Student: What chemical problem does this site pose for a binder?

Tutor: The target, elongation factor 1-gamma from Schistosoma haematobium, presents strands, helices and loops that mix hydrophobic side chains with polar and charged ones. A binder has to cover the greasy parts while leaving the polar groups with partners. All structures and binding effects here are modeled estimates, untested by experiment.

Student: The target sequence is: MDAFKRVFSNMDKEEAVSYFWDNFDPEAYSIWSCSYLFSDSLTLLFMTSNLVGGFFQRAVKMSKYGFGIMRIIGEDRNHTIQGIWIWRGTGLIFELDEDLQVDYESYEWKKLDHNSESTKALVHEYFTYKPEDGRLNQYKVFK

The starting nanobody is: QVQLQESGGGLVQAGGSLRLSCAASGNSVSNYAIGWYRQAPGKEREFVAAIFISGSIVYADSVKGRFTISRDNAKNTVYLQMNSLKPEDTAVYYCASLDGFYWGQGTQVTVSS

Predicted structure:
């Protein structure tokens, strides 16, 4: 996990994608998607940015067990929060910490099949698509 | 928070064409990576094609050159143009968000020889 975080931070994102798959152990780690359940209640983008930042802050004690990318997609009053996460273990890690249980329940979570073409394509897009490239408003990394 | 509904399936002769539509409601289709999947009887569901928020497109090897995915933001719809259809393309076709959360009900495509 620590080695991957250094590669992601310091190297080309295509190389980070290659490194990720070359070193991913499905017996030790799992890949999850998430989507915010209450997108209809989201208003201003900066408030949504603060909401995601608050979630990261409350999850900080889990940082050594995971890596995540959260994306805010769209514009004021018409946007979503979506994420891809890599967690230590094969289950949803948030269930181990009562402080996070209410907060993580504001998102749907789905374990992704690491062997599927759609998972690989989605991970690639998350690692390589940046905020300055069109519709992606904000991109926040948890590491 | 997005609902997806497929349409355009049916019976077609081999070598024919069909265009599937995936209409989105409740949110802008441009806010999601949308893909097409298909499932034939007795088989696992397989990936067909996707269009990402960025506009990037990916196809499964089995459909490259025959199928075209596109997105029309004004109509809030994703399309799958299927040309040169083969009996092996017979399946229920689903549109879905690639994160796995939002799925349509499916539309049957049957290709007769």
């Amino acid at each position: 996990m620590d080695a991957f975080k250094r590669v992601f931070s310091n190297m080309d994102k295509e190389e980070a994608v290659s490194y990720f798959w070359d070193n991913f152990d499905p017996e030790a780690y799992s890949i999850w998607s998430c989507s915010y359940l209450f997108s209809d209640s989201l208003t201003l983008l900066f408030m949504t940015s603060n909401l995601v930042g608050g979630f990261f802050q409350r999850a900080v004690k889990m940082s050594k067990y995971g890596f995540g990318i959260m994306r805010i997609i769209g514009e004021d009053r018409n946007h979503t929060i979506q994420g891809i996460w890599i967690w230590r273990g094969t289950g949803l890690i948030f269930e181990l910490d009562e402080d996070l249980q209410v907060d993580y329940e504001s998102y749907e979570w789905k374990k992704l099949d690491h062997n599927s073409e759609s998972t690989k394509a989605l991970v690639h897009e998350y690692f390589t698509y940046k905020p300055e490239d069109g519709r992606l408003n904000q991109y926040k990394v948890f590491k | 928070q997005v609902q997806l509904q497929e349409s355009g399936g049916g019976l077609v002769q081999a070598g024919g064409s069909l265009r599937l539509s995936c209409a989105a409601s409740g949110n802008s289709v441009s806010n999601y990576a949308i893909g097409w999947y298909r499932q034939a009887p007795g088989k696992e569901r397989e990936f067909v094609a996707a269009i990402f928020i960025s506009g990037s497109i990916v196809y499964a090897d089995s459909v490259k050159g025959r199928f075209t995915i596109s997105r029309d933001n004004a109509k809030n719809t994703v399309y799958l143009q299927m040309n040169s259809l083969k009996p092996e393309d017979t399946a229920v076709y689903y549109c879905a968000s690639l994160d796995g959360f939002y799925w349509g009900q499916g539309t049957q495509v049957t290709v007769s020889s």

Numbering each chain sequentially, with no antibody scheme, what does S28G do in the binder's CDR1?

Tutor: Computed binding stays about level. Glycine gives up the serine's hydrogen bond to target N78, so that bond appears dispensable. The starting design remains the current lead.

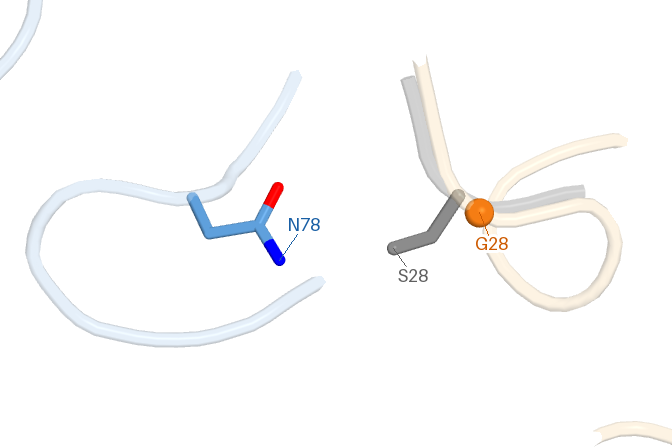
S28G beside target N78, with the old side chain in gray, the new one in orange and target residues in blue. In every panel, a dashed line is a polar contact in that particular model; the text goes by what most predictions agree on, which may be fewer bonds.

Student: What about F52L in CDR2?

Tutor: It is predicted to bind better and becomes the current lead. Phenylalanine lies against target A121, L122 and E125, whereas leucine keeps only E125. However, binder I53 and S54 gain hydrogen bonds to E125, suggesting that the smaller side chain lets the loop settle against this helix.

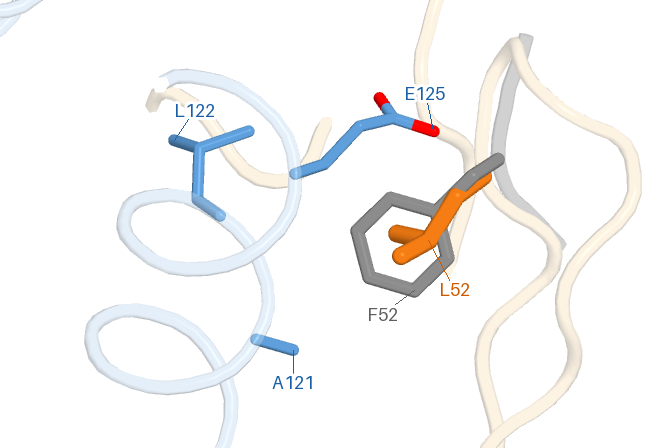
F52L with target A121, L122 and E125.

Student: And V58K, also in CDR2?

Tutor: The mutation is predicted to be harmless, but no improvement, so it is left out. Valine and lysine both just graze target A121, and the new charge probably stays in water.

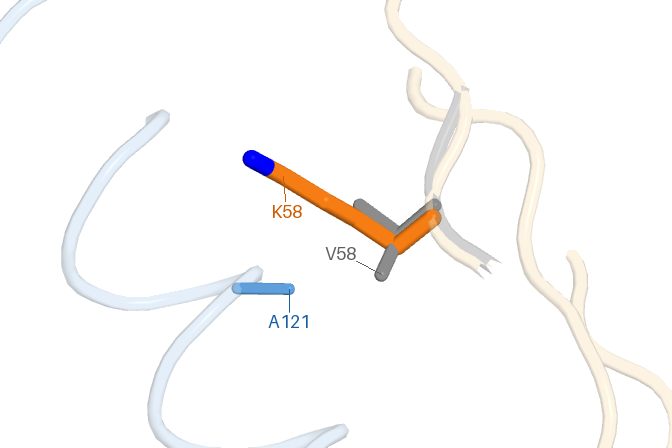
V58K near target A121.

Student: How does F101I fare in CDR3?

Tutor: Computed binding hardly moves, and the current lead stays. Phenylalanine spans target S33 to S35 and E108 to K110; isoleucine reaches only C34, S35 and E108. New packing by binder Y32 on target T80 and binder Y102 on target S35 may compensate.

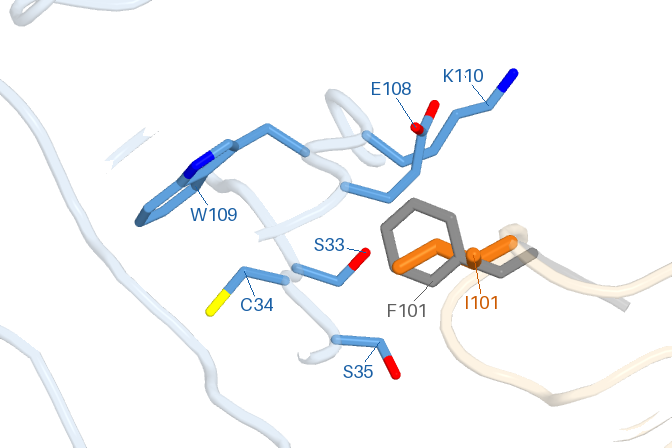
F101I with target S33 to S35 and E108 to K110.

Student: What happens with N31V in CDR1?

Tutor: The predicted effect is neutral, so asparagine stays. Valine loses hydrogen bonds to target N78 and R135 but preserves the packing on I73 and the backbone bond to Q82, which may be the more useful contacts.

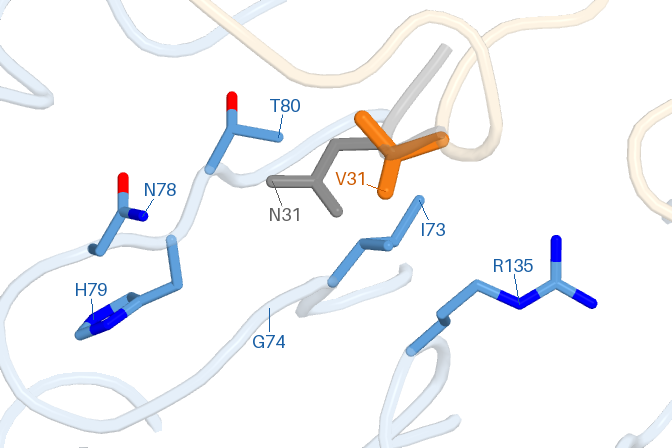
N31V with target I73, N78, T80 and R135.

Student: What about I53F+D99N, in CDR2 and CDR3?

Tutor: Computed binding goes up, and this variant becomes the current lead. Isoleucine packs only on target I73, while phenylalanine also reaches R71, E125, Y126 and L136, plausibly filling a largely hydrophobic recess. Its backbone bond switches from target E125 to R135. Binder N99 drops a negative charge, keeps the backbone bond to target S33 and adds a hydrogen bond to Q82. Since both mutations arrive together, neither alone gets the credit.

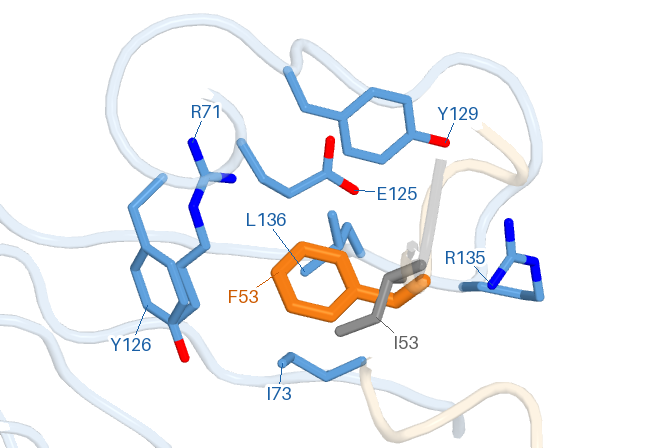
I53F with target R71, I73, E125, Y126, R135 and L136.

Student: What does S54W do in CDR2?

Tutor: It is predicted to bind far worse. Tryptophan adds packing on target E125, D133 and L136, but loses serine's side-chain hydrogen bond to E125. The binder's CDR1 also loses its bonds to target N78, so the bulky ring may shift the whole fit.

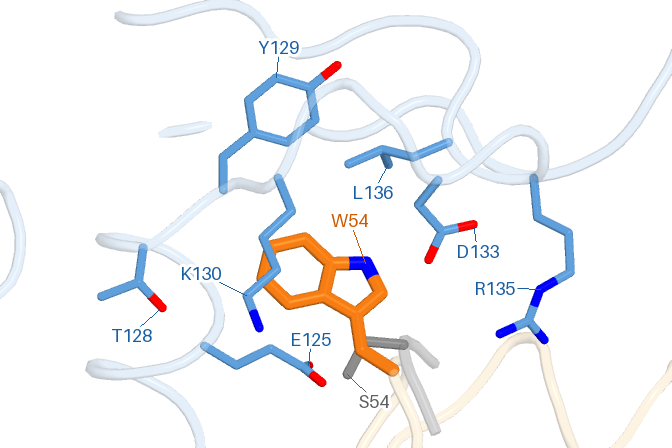
S54W with target E125, Y129, D133 and L136.

Student: And S54T+G100R?

Tutor: The predicted effect is strongly negative. Threonine retains both bonds to target E125 but loses the packing on Y129. In CDR3, glycine only brushes target K110, while arginine packs on S35 and forms a salt bridge with E108. Meanwhile binder N99 loses target Q82, and binder F101 loses target S33 and C34. Arginine may distort the loop, though either mutation could be responsible.

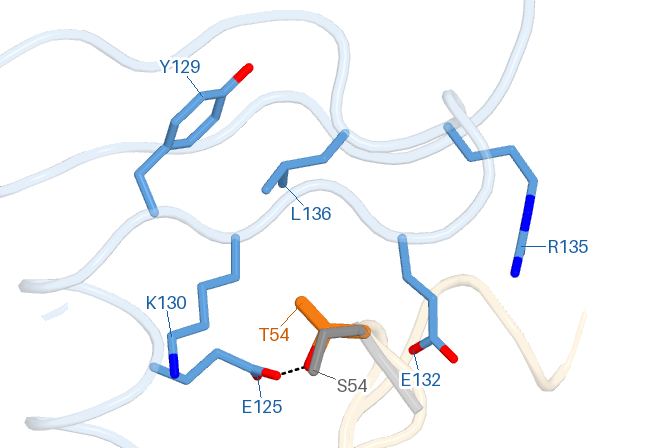
S54T with target E125, Y129, R135 and L136.

Student: How about F53I+F101N?

Tutor: Computed binding goes down sharply. Isoleucine packs on target I73 alone, and asparagine keeps only E108 of the target strand residues that phenylalanine covers. Binder N99 also loses its bond to target Q82. Shrinking two hydrophobic contacts at once is a likely cause, but their shares are unknown.

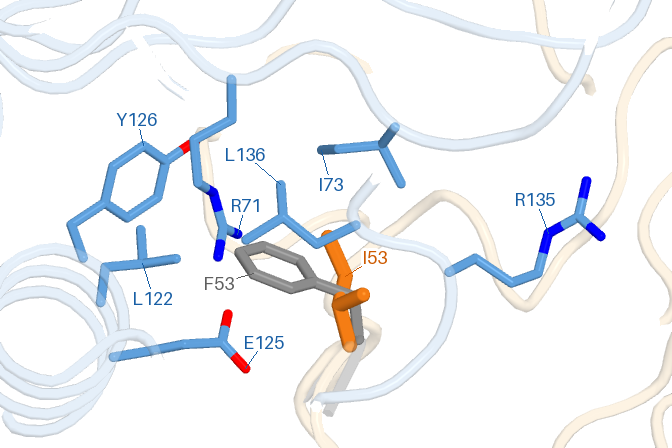
F53I with target R71, I73, E125, Y126 and L136.

Student: What comes of L52V?

Tutor: This variant is predicted to bind worse. Valine still touches target E125, so its own contacts don't explain the drop. The binder's CDR1 loses hydrogen bonds to target N78 and R135, hinting that the shorter, branched side chain seats the nanobody differently.

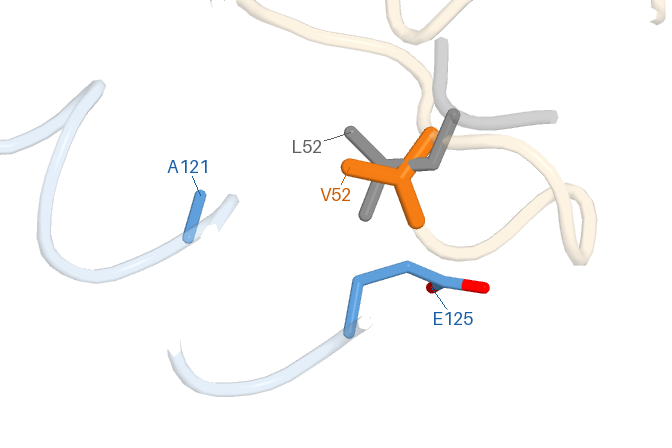
L52V with target A121 and E125.

Student: And F53V+Y59K, both in CDR2?

Tutor: Computed binding is essentially unchanged, and the current lead is kept. Valine packs only on target I73, lysine loses tyrosine's faint touch on target E117, and binder Q1 gains a backbone bond to target D40. The contacts don't clearly explain this tolerance, but a ring at 53 seems not to be essential.

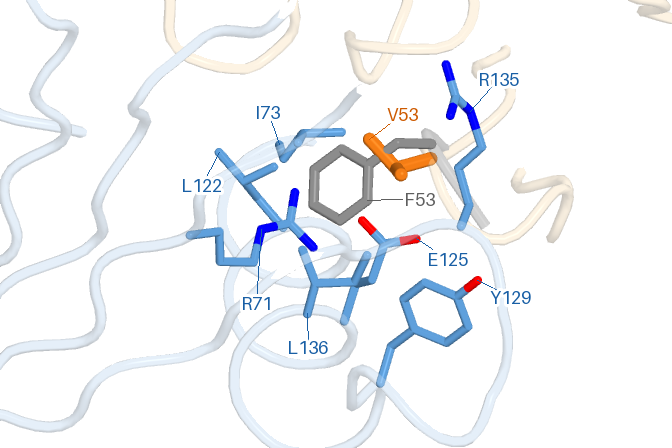
F53V with target R71, I73, E125, R135 and L136.

Student: What about F53Y+Y59D?

Tutor: The pair is predicted to be harmful. Tyrosine keeps target R71, I73 and E125 but loses Y126, L136 and the backbone bond to R135. Aspartate, like the tyrosine it replaces, skims target E117. A hydroxyl in a greasy recess could be costly, as could two neighboring acids.

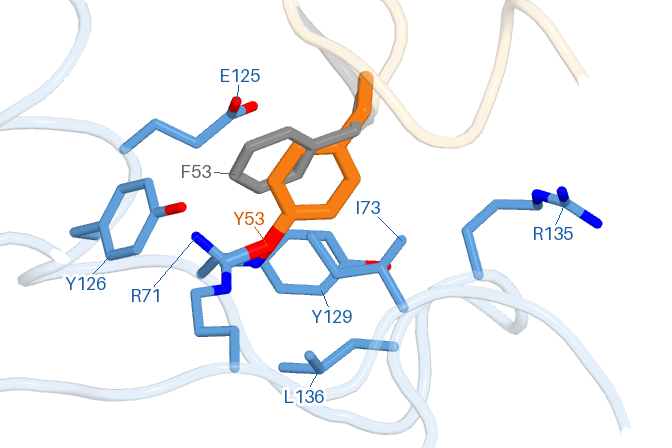
F53Y with target R71, I73, E125, Y126, R135 and L136.

Student: How does Y59F+L98F do?

Tutor: It is predicted to bind much worse. Position 59 loses its marginal contact with target E117. In CDR3, F98 adds target A121 to leucine's contacts with S118 and L122, but the binder's framework F47 comes away from target E117 and S118. The larger ring may prop the surfaces apart, although its effect isn't isolated.

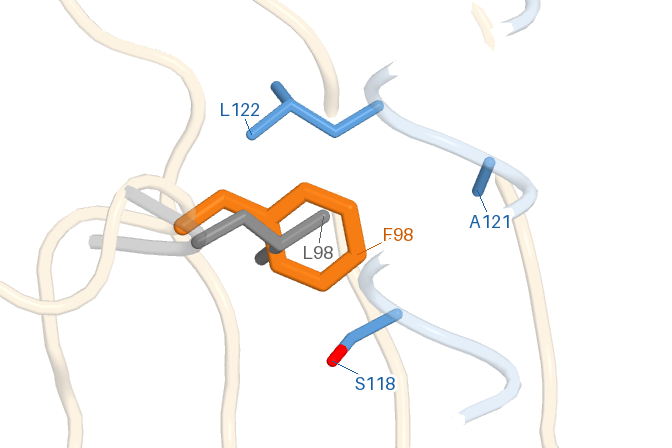
L98F with target S118, A121 and L122.

Student: What does N31K do?

Tutor: Computed binding goes down. Lysine keeps asparagine's contacts and adds another hydrogen bond to target N78. Yet binder S28, S30 and Y32 lose their contacts with target N78, R135 and T80, respectively. Since valine is tolerated here, lysine's length or charge may be unsettling the loop.

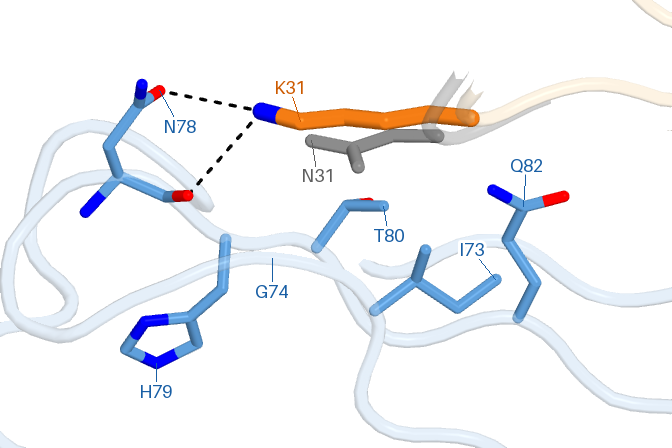
N31K with target I73, N78, T80 and Q82.

Student: And F101W?

Tutor: The predicted effect is negative. Tryptophan hydrogen-bonds to and packs on target E108, but abandons phenylalanine's other contacts, and binder Y102 loses its bond to target S35. The double ring is probably too large to lie across these strands in the same way.

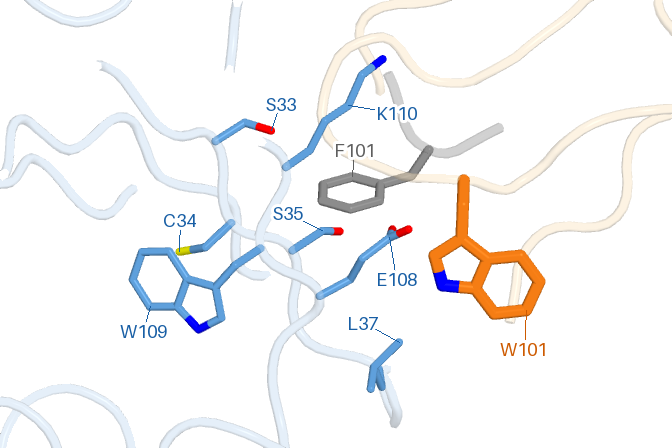
F101W with target S33 to S35 and E108 to K110.

Student: What happens with S28L?

Tutor: The mutation is predicted to be harmful. Leucine trades the hydrogen bond to target N78 for packing on N78 and T80, while binder F53 slips off target E125 and Y126. Glycine's earlier tolerance suggests that added bulk matters more than the missing bond.

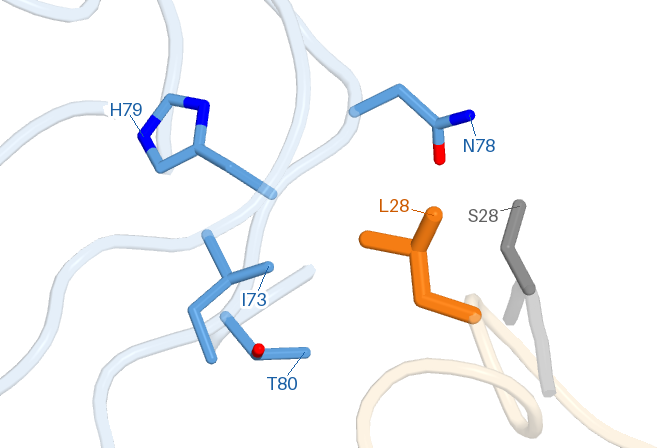
S28L with target N78 and T80.

Student: How about L52Y+L98F?

Tutor: Computed binding falls steeply, and the modeled complex is too uncertain to assign new contacts. The original leucines rest on target E125 and on S118 and L122, respectively. Two rings might crowd that helix, but this is conjecture.

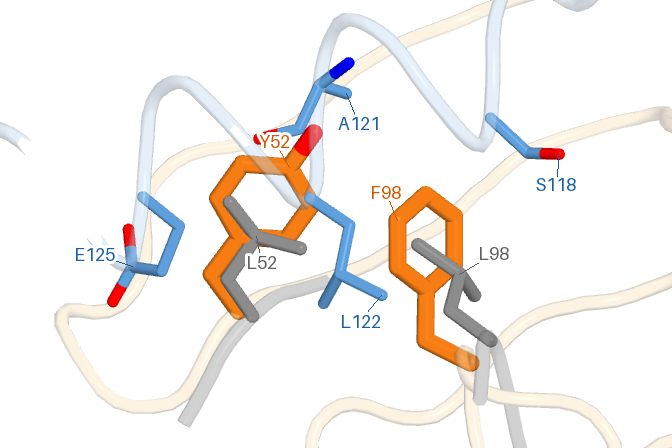
L52Y+L98F with target S118, A121, L122 and E125.

Student: Which design comes out best overall?

Tutor: The current lead, F52L+I53F+D99N, which is predicted to bind better than the start and has a confidently modeled interface.

Its sequence is: QVQLQESGGGLVQAGGSLRLSCAASGNSVSNYAIGWYRQAPGKEREFVAAILFSGSIVYADSVKGRFTISRDNAKNTVYLQMNSLKPEDTAVYYCASLNGFYWGQGTQVTVSS

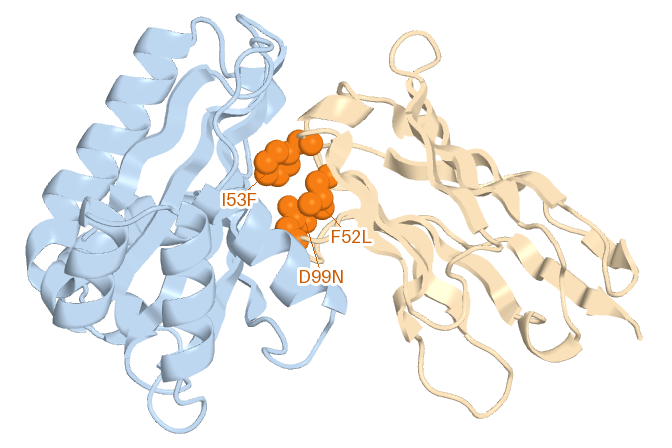
The final complex, with the target pale blue, the binder pale orange and side chains that differ from the start as orange spheres.

Student: So what does this target want from a binder?

Tutor: The predictions favor hydrophobic side chains of fitting size, supported by small polar ones. In the binder's CDR2, that means leucine at 52 against target E125, and serine at 54 hydrogen-bonding to it. Phenylalanine at 53 covers the recess around target I73, Y126 and L136, though valine is tolerated alongside Y59K.

In CDR3, they favor leucine at 98 on target S118 and L122, asparagine at 99 near target Q82 as part of the favorable pair, and phenylalanine or isoleucine at 101 across the strands. Binder Y37 and F47 add framework packing at target S118. In CDR1, position 28 does best small, and 31 takes asparagine or valine against target I73.

They disfavor leucine at binder position 28, lysine at 31, valine or phenylalanine at 52, and tryptophan at 54 or 101. Phenylalanine at 98 and arginine at 100 are suspect, though seen only in pairs. Above all, avoid gaining one contact at the expense of the neighboring ones.